Q: How does a small helical binder grip a surface where a few hydrophobic side chains lie among many charged ones? The target is an ArpU family phage packaging/lysis transcriptional regulator from Lactobacillus helveticus, and the binder is a 66-residue minibinder.

Target sequence: MNIYSDIDTKATAKNVDHFLRKQLPHIMLRCGRSITDLSSPKLSLAPVSTSMRTDRQETMIINAVELENVVQAVHNSILACSDISKIILMDIYIHQYTVDRTLMDLPYERSQYFHKLKPKSLVEFADYYDYWQSKCKVNEEDKLDLHIYKD

Starting binder: DDKEFMESQGYGTIPQIDAYHSKIFNEFLDDYKNSSSKSDKRYYIWLMNDLIEAWNDFKRIFRELQ

The two are predicted to dock like this:
Amino acid sequence: MNIYSDIDTKATAKNVDHFLRKQLPHIMLRCGRSITDLSSPKLSLAPVSTSMRTDRQETMIINAVELENVVQAVHNSILACSDISKIILMDIYIHQYTVDRTLMDLPYERSQYFHKLKPKSLVEFADYYDYWQSKCKVNEEDKLDLHIYKD
Amino acid sequence: DDKEFMESQGYGTIPQIDAYHSKIFNEFLDDYKNSSSKSDKRYYIWLMNDLIEAWNDFKRIFRELQ
């Protein structure tokens, strides 16, 4: 059995793009954070809600604390990527720059960005996210395997 | 600043911008047509949509700088 031949890298890149564009912003909101919090070298302390009824406040605090591990895993995963991949991930998904603006930070042509660099950055993120979910102690119910497998 | 970047990339007119992006688009379209799996076809559609979005943004910025 060859575990490396089972990953569909094209489908994985597409799935990570969906995660970063659609799911991550909702996770950040549930933690009381802005997406731009992820642009800093170190995450600030999680904001604390000061309002609400005791029972519902306790549930919301517990959920936010558990989702903070996901936020830390995402942040660490972006920062672990290679320099080019890190620039793309930060500029596109965190800073929400246009492709034109992102290319100003890269020594590459637009064609290379679409054909190679962006998909590669997304697969790199998926690889590091496996590791960082465990290191950041993400709850099993919140863990996602972002890899898509052939078959 | 954006104008200088566009000129350094050889984009002096809308037809030049369209010609460059059309070439990349047709490369993805060929990949789409030649792919046999539904998953790969969806991947190339995703790339084409990503390109179209960037292409429209580029032309919008270019027109605003004129």

A: It has to cover nonpolar surface without stranding charges away from water or a partner. Every structure and outcome here is computed, and none has experimental confirmation. Each step makes replacements in the binder and is judged against the current lead, the best design so far.

Q: F5, in the binder's first helix, rests against target L103 and M104. Does F5H reduce affinity?

A: No, predicted affinity seems steady, so the starting design stays the current lead. Histidine keeps M104 and trades L103 for a hydrogen bond to target D100, perhaps an even exchange.

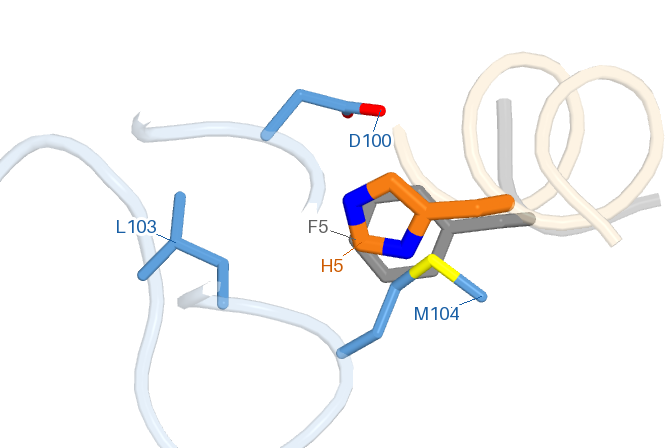
F5H beside target D100, L103 and M104, with the old side chain gray, the new one orange and target residues blue. Here and below, any dashes link polar atoms that lie close in one sampled model; the text counts only contacts that most of the models share.

Q: In the third helix, Y43 lies against target K10, and L51 against target F114. Is Y43R with L51H harmful or helpful?

A: Harmful, the model suggests, and it cannot place the binder reliably. Arginine might repel K10, or histidine might be too polar for F114, but the effects cannot be separated.

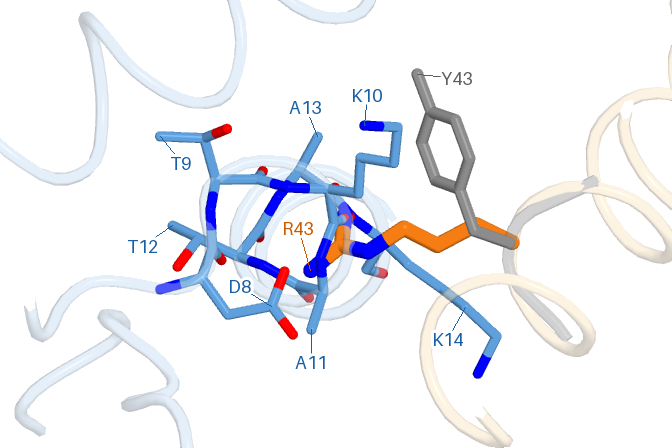
Y43R, laid onto the earlier design's pose, near target residues D8 through K14.

Q: In the second helix, H21 touches and hydrogen-bonds to target R110, while F28 meets target F114 and H115. Does H21F with F28L raise, lower or preserve binding?

A: It preserves predicted binding, and neither is kept. F21 reaches F114, while L28 retains only H115. Binder Q9 and Y11 now hydrogen-bond to R110, possibly compensating for the histidine.

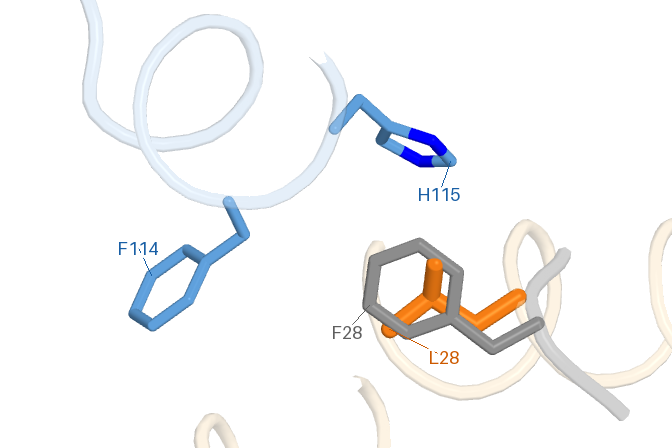
F28L beside target F114 and H115.

Q: In the third helix, R42 grazes target K14, and L51 contacts target F114. Does R42E with L51V reduce affinity?

A: No, predicted affinity seems to increase, and both enter the current lead. V51 still meets F114, now joined by binder I24, while E42 only grazes K14. The smaller valine may let I24 approach, and glutamate may suit the nearby positive charge, though neither earns the credit alone.

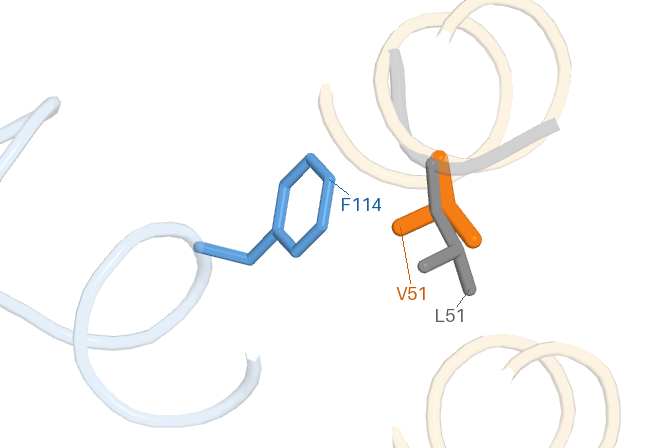
L51V beside target F114.

Q: D1, at the binder's tip, brushes target M104. Is D1S harmful or helpful?

A: Neither; it is modelled as roughly neutral and left behind. Serine finds no lasting contact, suggesting that this position contributes little.

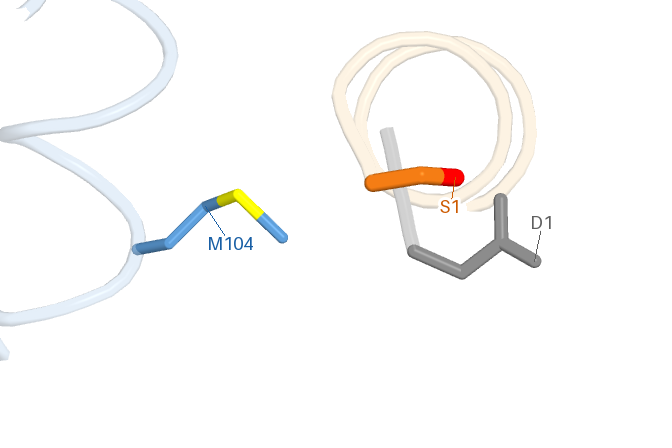
D1S near target M104.

Q: Back at F5, against target L103 and M104, does F5Y raise, lower or preserve binding?

A: It is expected to preserve it, and F5 stays. Tyrosine covers the same residues, so its hydroxyl apparently adds little.

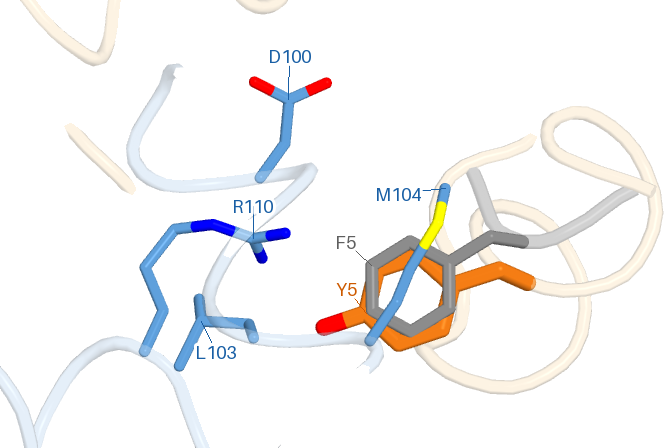
F5Y with target D100, L103, M104 and R110.

Q: D50, in the third helix, touches target F114 and forms a salt bridge with target K118. Does D50V reduce affinity?

A: Yes, predicted affinity falls sharply, and no dependable arrangement of the complex emerges. Valine cannot form the bridge, but that need not be the cause. It also branches next to the backbone, which suits helices poorly and may crowd this spot.

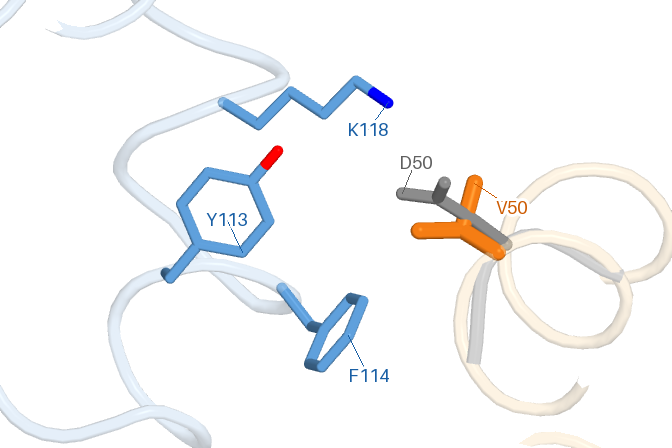
D50V, laid onto the earlier design's pose, with target Y113, F114 and K118.

Q: F28 sits against target F114 and H115, and Y43 against target K10. Is F28I with Y43S harmful or helpful?

A: Very harmful in the prediction, which leaves the binder's placement uncertain. Serine probably cannot cover the lysine's carbon chain as a ring does, and isoleucine may be the wrong shape for position 28. Either could be responsible.

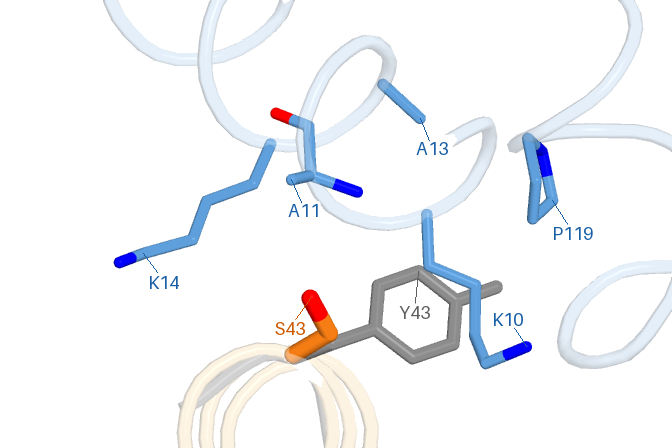
Y43S with target K10, A11, A13, K14 and P119.

Q: Binder Y11, in a loop, skims target R110. Does Y11F raise, lower or preserve binding?

A: It preserves computed binding and is not adopted. Phenylalanine skims R110 too, so the hydroxyl seems dispensable in this design.

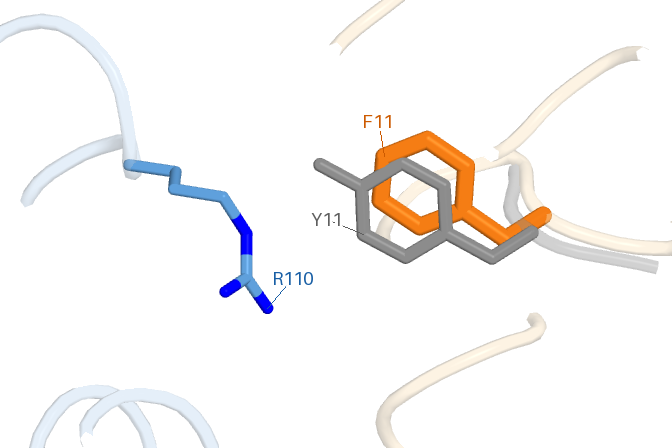
Y11F near target R110.

Q: D2, in the first helix, touches target M104 and lies near the like charge of target D100. F28 meets target F114 and H115. Does D2F with F28M reduce affinity?

A: No, modelled affinity seems steady, and the current lead stands. F2 contacts target D100, R101 and M104, and M28 keeps both partners. Binder M6 gains contact with D100 while I24 loses F114, so gains and losses may cancel.

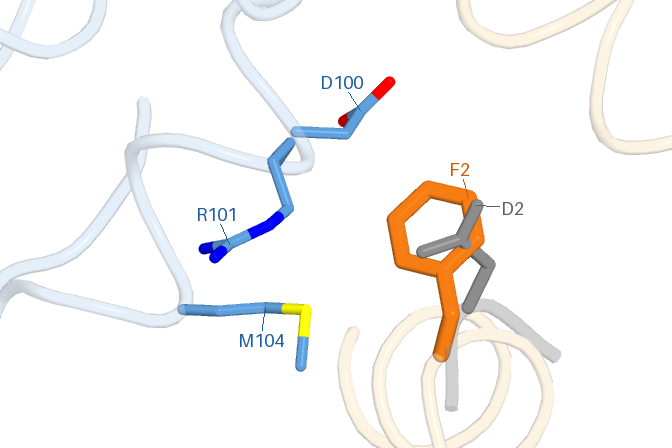
D2F with target D100, R101 and M104.

Q: Is D2V alone, removing that same acid from beside target D100 and M104, harmful or helpful?

A: Neither, by prediction, so D2 remains. Valine only brushes M104. Any relief from repulsion seems small, or is offset by looser packing.

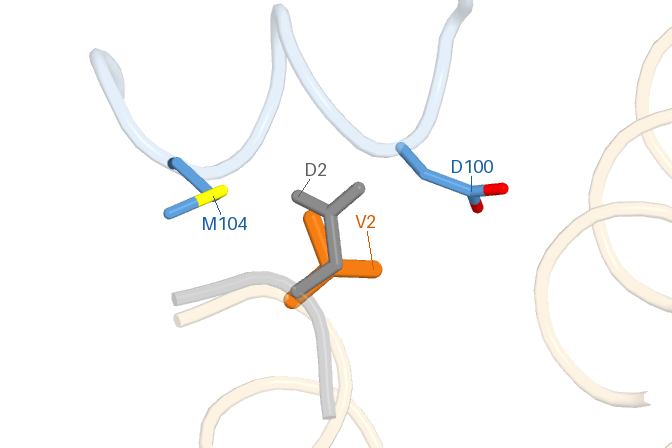
D2V near target D100 and M104.

Q: S39, in the third helix, hydrogen-bonds to target D8. Does S39Y raise, lower or preserve binding?

A: It lowers predicted binding. Tyrosine leans on target A11 instead, which probably does not repay the lost hydrogen bond.

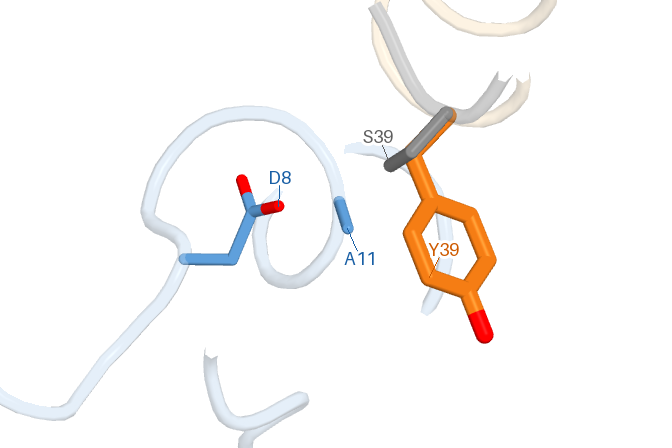
S39Y with target D8 and A11.

Q: F5 covers target L103 and M104, and F28 covers target F114 and H115. Does F5Y with F28W reduce affinity?

A: Yes, computed affinity drops steeply, with no trustworthy docking of the binder. Since F5Y alone is neutral, suspicion falls on tryptophan, whose double ring may be too large for position 28.

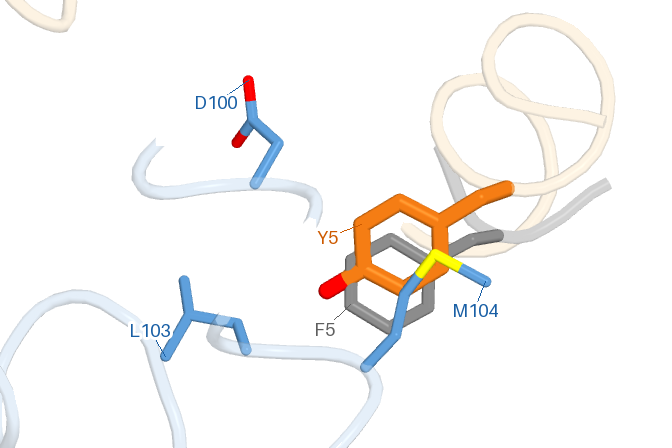
F5Y with target D100, L103 and M104.

Q: W46, in the third helix, spans target A13, K14, D17 and L122, and hydrogen-bonds to D17. Is W46Y harmful or helpful?

A: Harmful, according to the model. Tyrosine still touches K14 and D17 but loses A13, L122 and the hydrogen bond. This patch seems to suit tryptophan's broad face and ring NH.

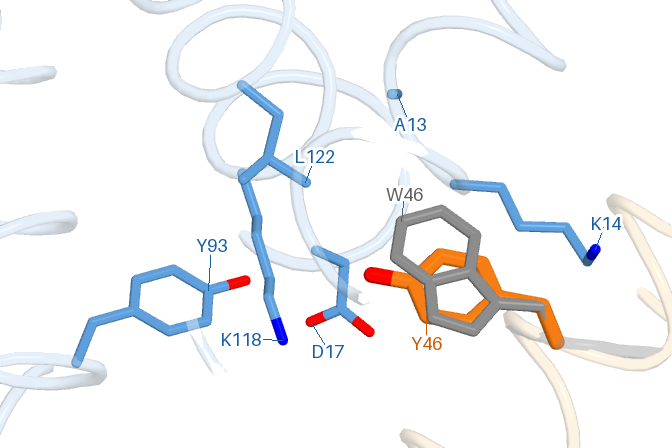
W46Y with target A13, K14, D17, Y93, K118 and L122.

Q: Along that helix, Y43 contacts target K10, and A54 nestles against target V99 and F114. Does Y43I with A54L raise, lower or preserve binding?

A: It lowers expected binding greatly, and the binder's position becomes unclear. Leucine may overfill the space that alanine occupies, or losing the ring at 43 may be the larger cost.

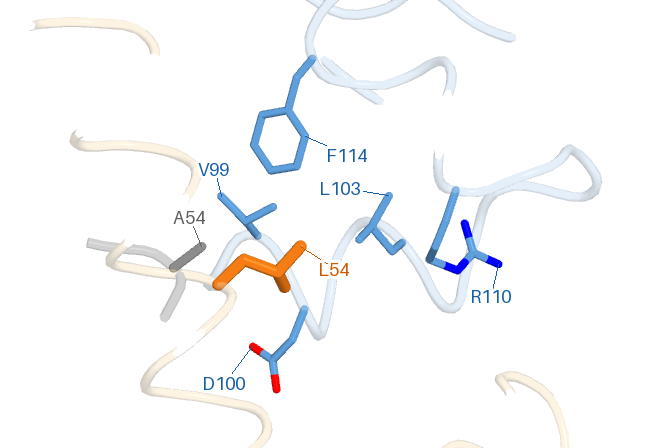
A54L with target V99, D100, L103, R110 and F114.

Q: In the second helix, I24 contacts target R110, S111 and F114, while E27 touches and hydrogen-bonds to target H115. Does I24Q with E27K reduce affinity?

A: Yes, predicted affinity seems to decrease. Q24 only grazes S111 and F114, K27 has no stable partner, and binder H21 loses its packing against R110. A new salt bridge from binder E42 to target K14 apparently cannot make up for these losses.

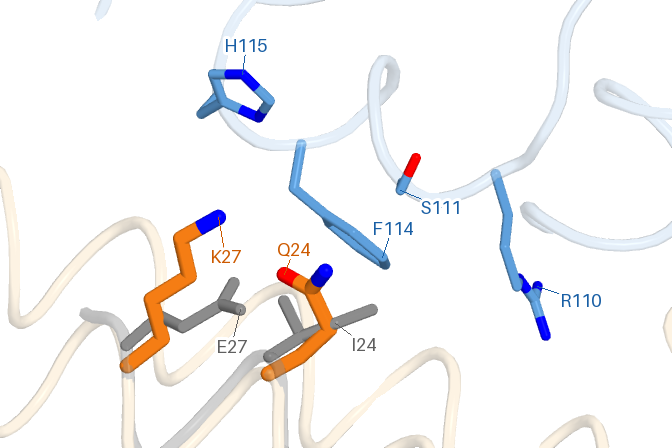
I24Q and E27K with target R110, S111, F114 and H115.

Q: M6, in the first helix, makes slight contact with target D100. Is M6R harmful or helpful?

A: Helpful in the prediction, and it joins the current lead. Arginine lies against target M104 and hydrogen-bonds to its backbone. Binder F5 shifts from target L103 and M104 to E109, D2 loses M104, and E42 bridges to target K14. The gain may reflect arginine's long polar reach or this wider rearrangement.

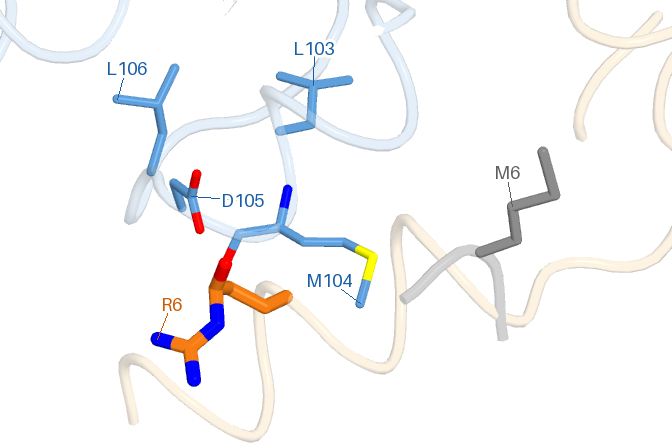
M6R, with the old binder laid onto the new pose, beside target L103, M104, D105 and L106.

Q: Y20, in the second helix, only skims target R110 in the current lead. Does Y20T raise, lower or preserve binding?

A: It raises modelled binding and is carried forward. Threonine sits more closely against R110, perhaps because it is smaller. Yet binder R6 loses target M104, F5 loses target E109, and D40 nears the like charge of target D8, so the contacts do not readily explain the gain.

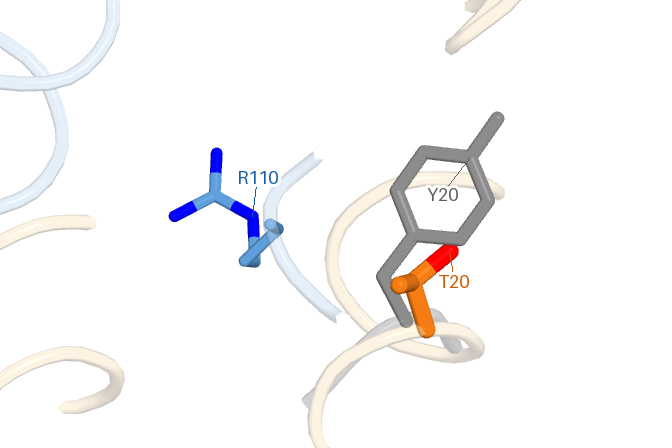
Y20T beside target R110.

Q: In the third helix, D50 touches target F114 and K118, forming a salt bridge with the lysine, and F58 brushes target D100. Does D50A with F58S reduce affinity?

A: No, predicted affinity increases greatly, and both are kept. A50 makes only slight contact with F114 and K118, while S58 hydrogen-bonds to D100. Binder R6 forms a salt bridge with D100, and F5 returns to target L103 and M104. The bridge to K118 is evidently dispensable here, and small, helix-friendly alanine may fit where valine does not. Polar partners for D100 probably help too, but neither replacement is tested alone.

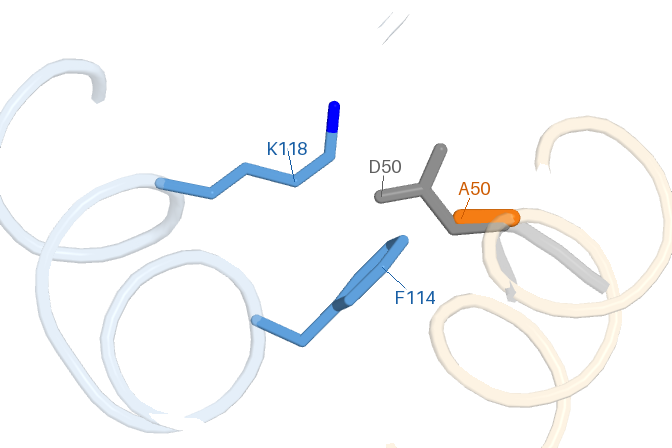
D50A beside target F114 and K118.

Q: Which design comes out best overall?

A: The one carrying M6R, Y20T, R42E, D50A, L51V and F58S. It is predicted to bind far better than the start, with a confidently modelled interface.

Final binder: DDKEFRESQGYGTIPQIDATHSKIFNEFLDDYKNSSSKSDKEYYIWLMNAVIEAWNDSKRIFRELQ

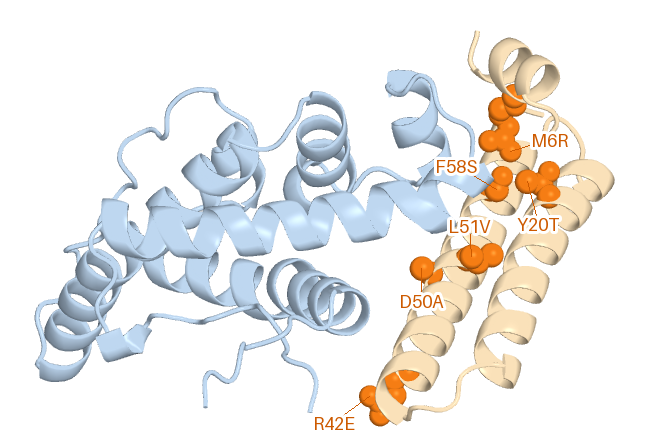
The final complex, with the target pale blue, the binder pale orange and side chains that differ from the start as orange spheres.

Q: What does this target want from a binder?

A: The predictions favor a closely fitted nonpolar cluster around target F114, made of binder I24, F28, V51 and a small A54. Position 28 tolerates leucine or methionine in the pairs tried. Elsewhere, they favor tryptophan at 46 to span target A13, K14, D17 and L122, and retain Y43 against target K10 and a ring at 5 beside target L103 and M104.

Around that packing, the favored design supplies polar partners: R6 and S58 for target D100, H21 for target R110, E27 for target H115 and S39 for target D8. At 50, alanine serves well when accompanied by S58.

The predictions argue against valine at 50 and tyrosine at 39 or 46. With less certainty, because the replacements come in pairs, they also discourage tryptophan or isoleucine at 28, losing the ring at 43, extra bulk at 54, lysine at 27, and polar side chains at 24 or 51.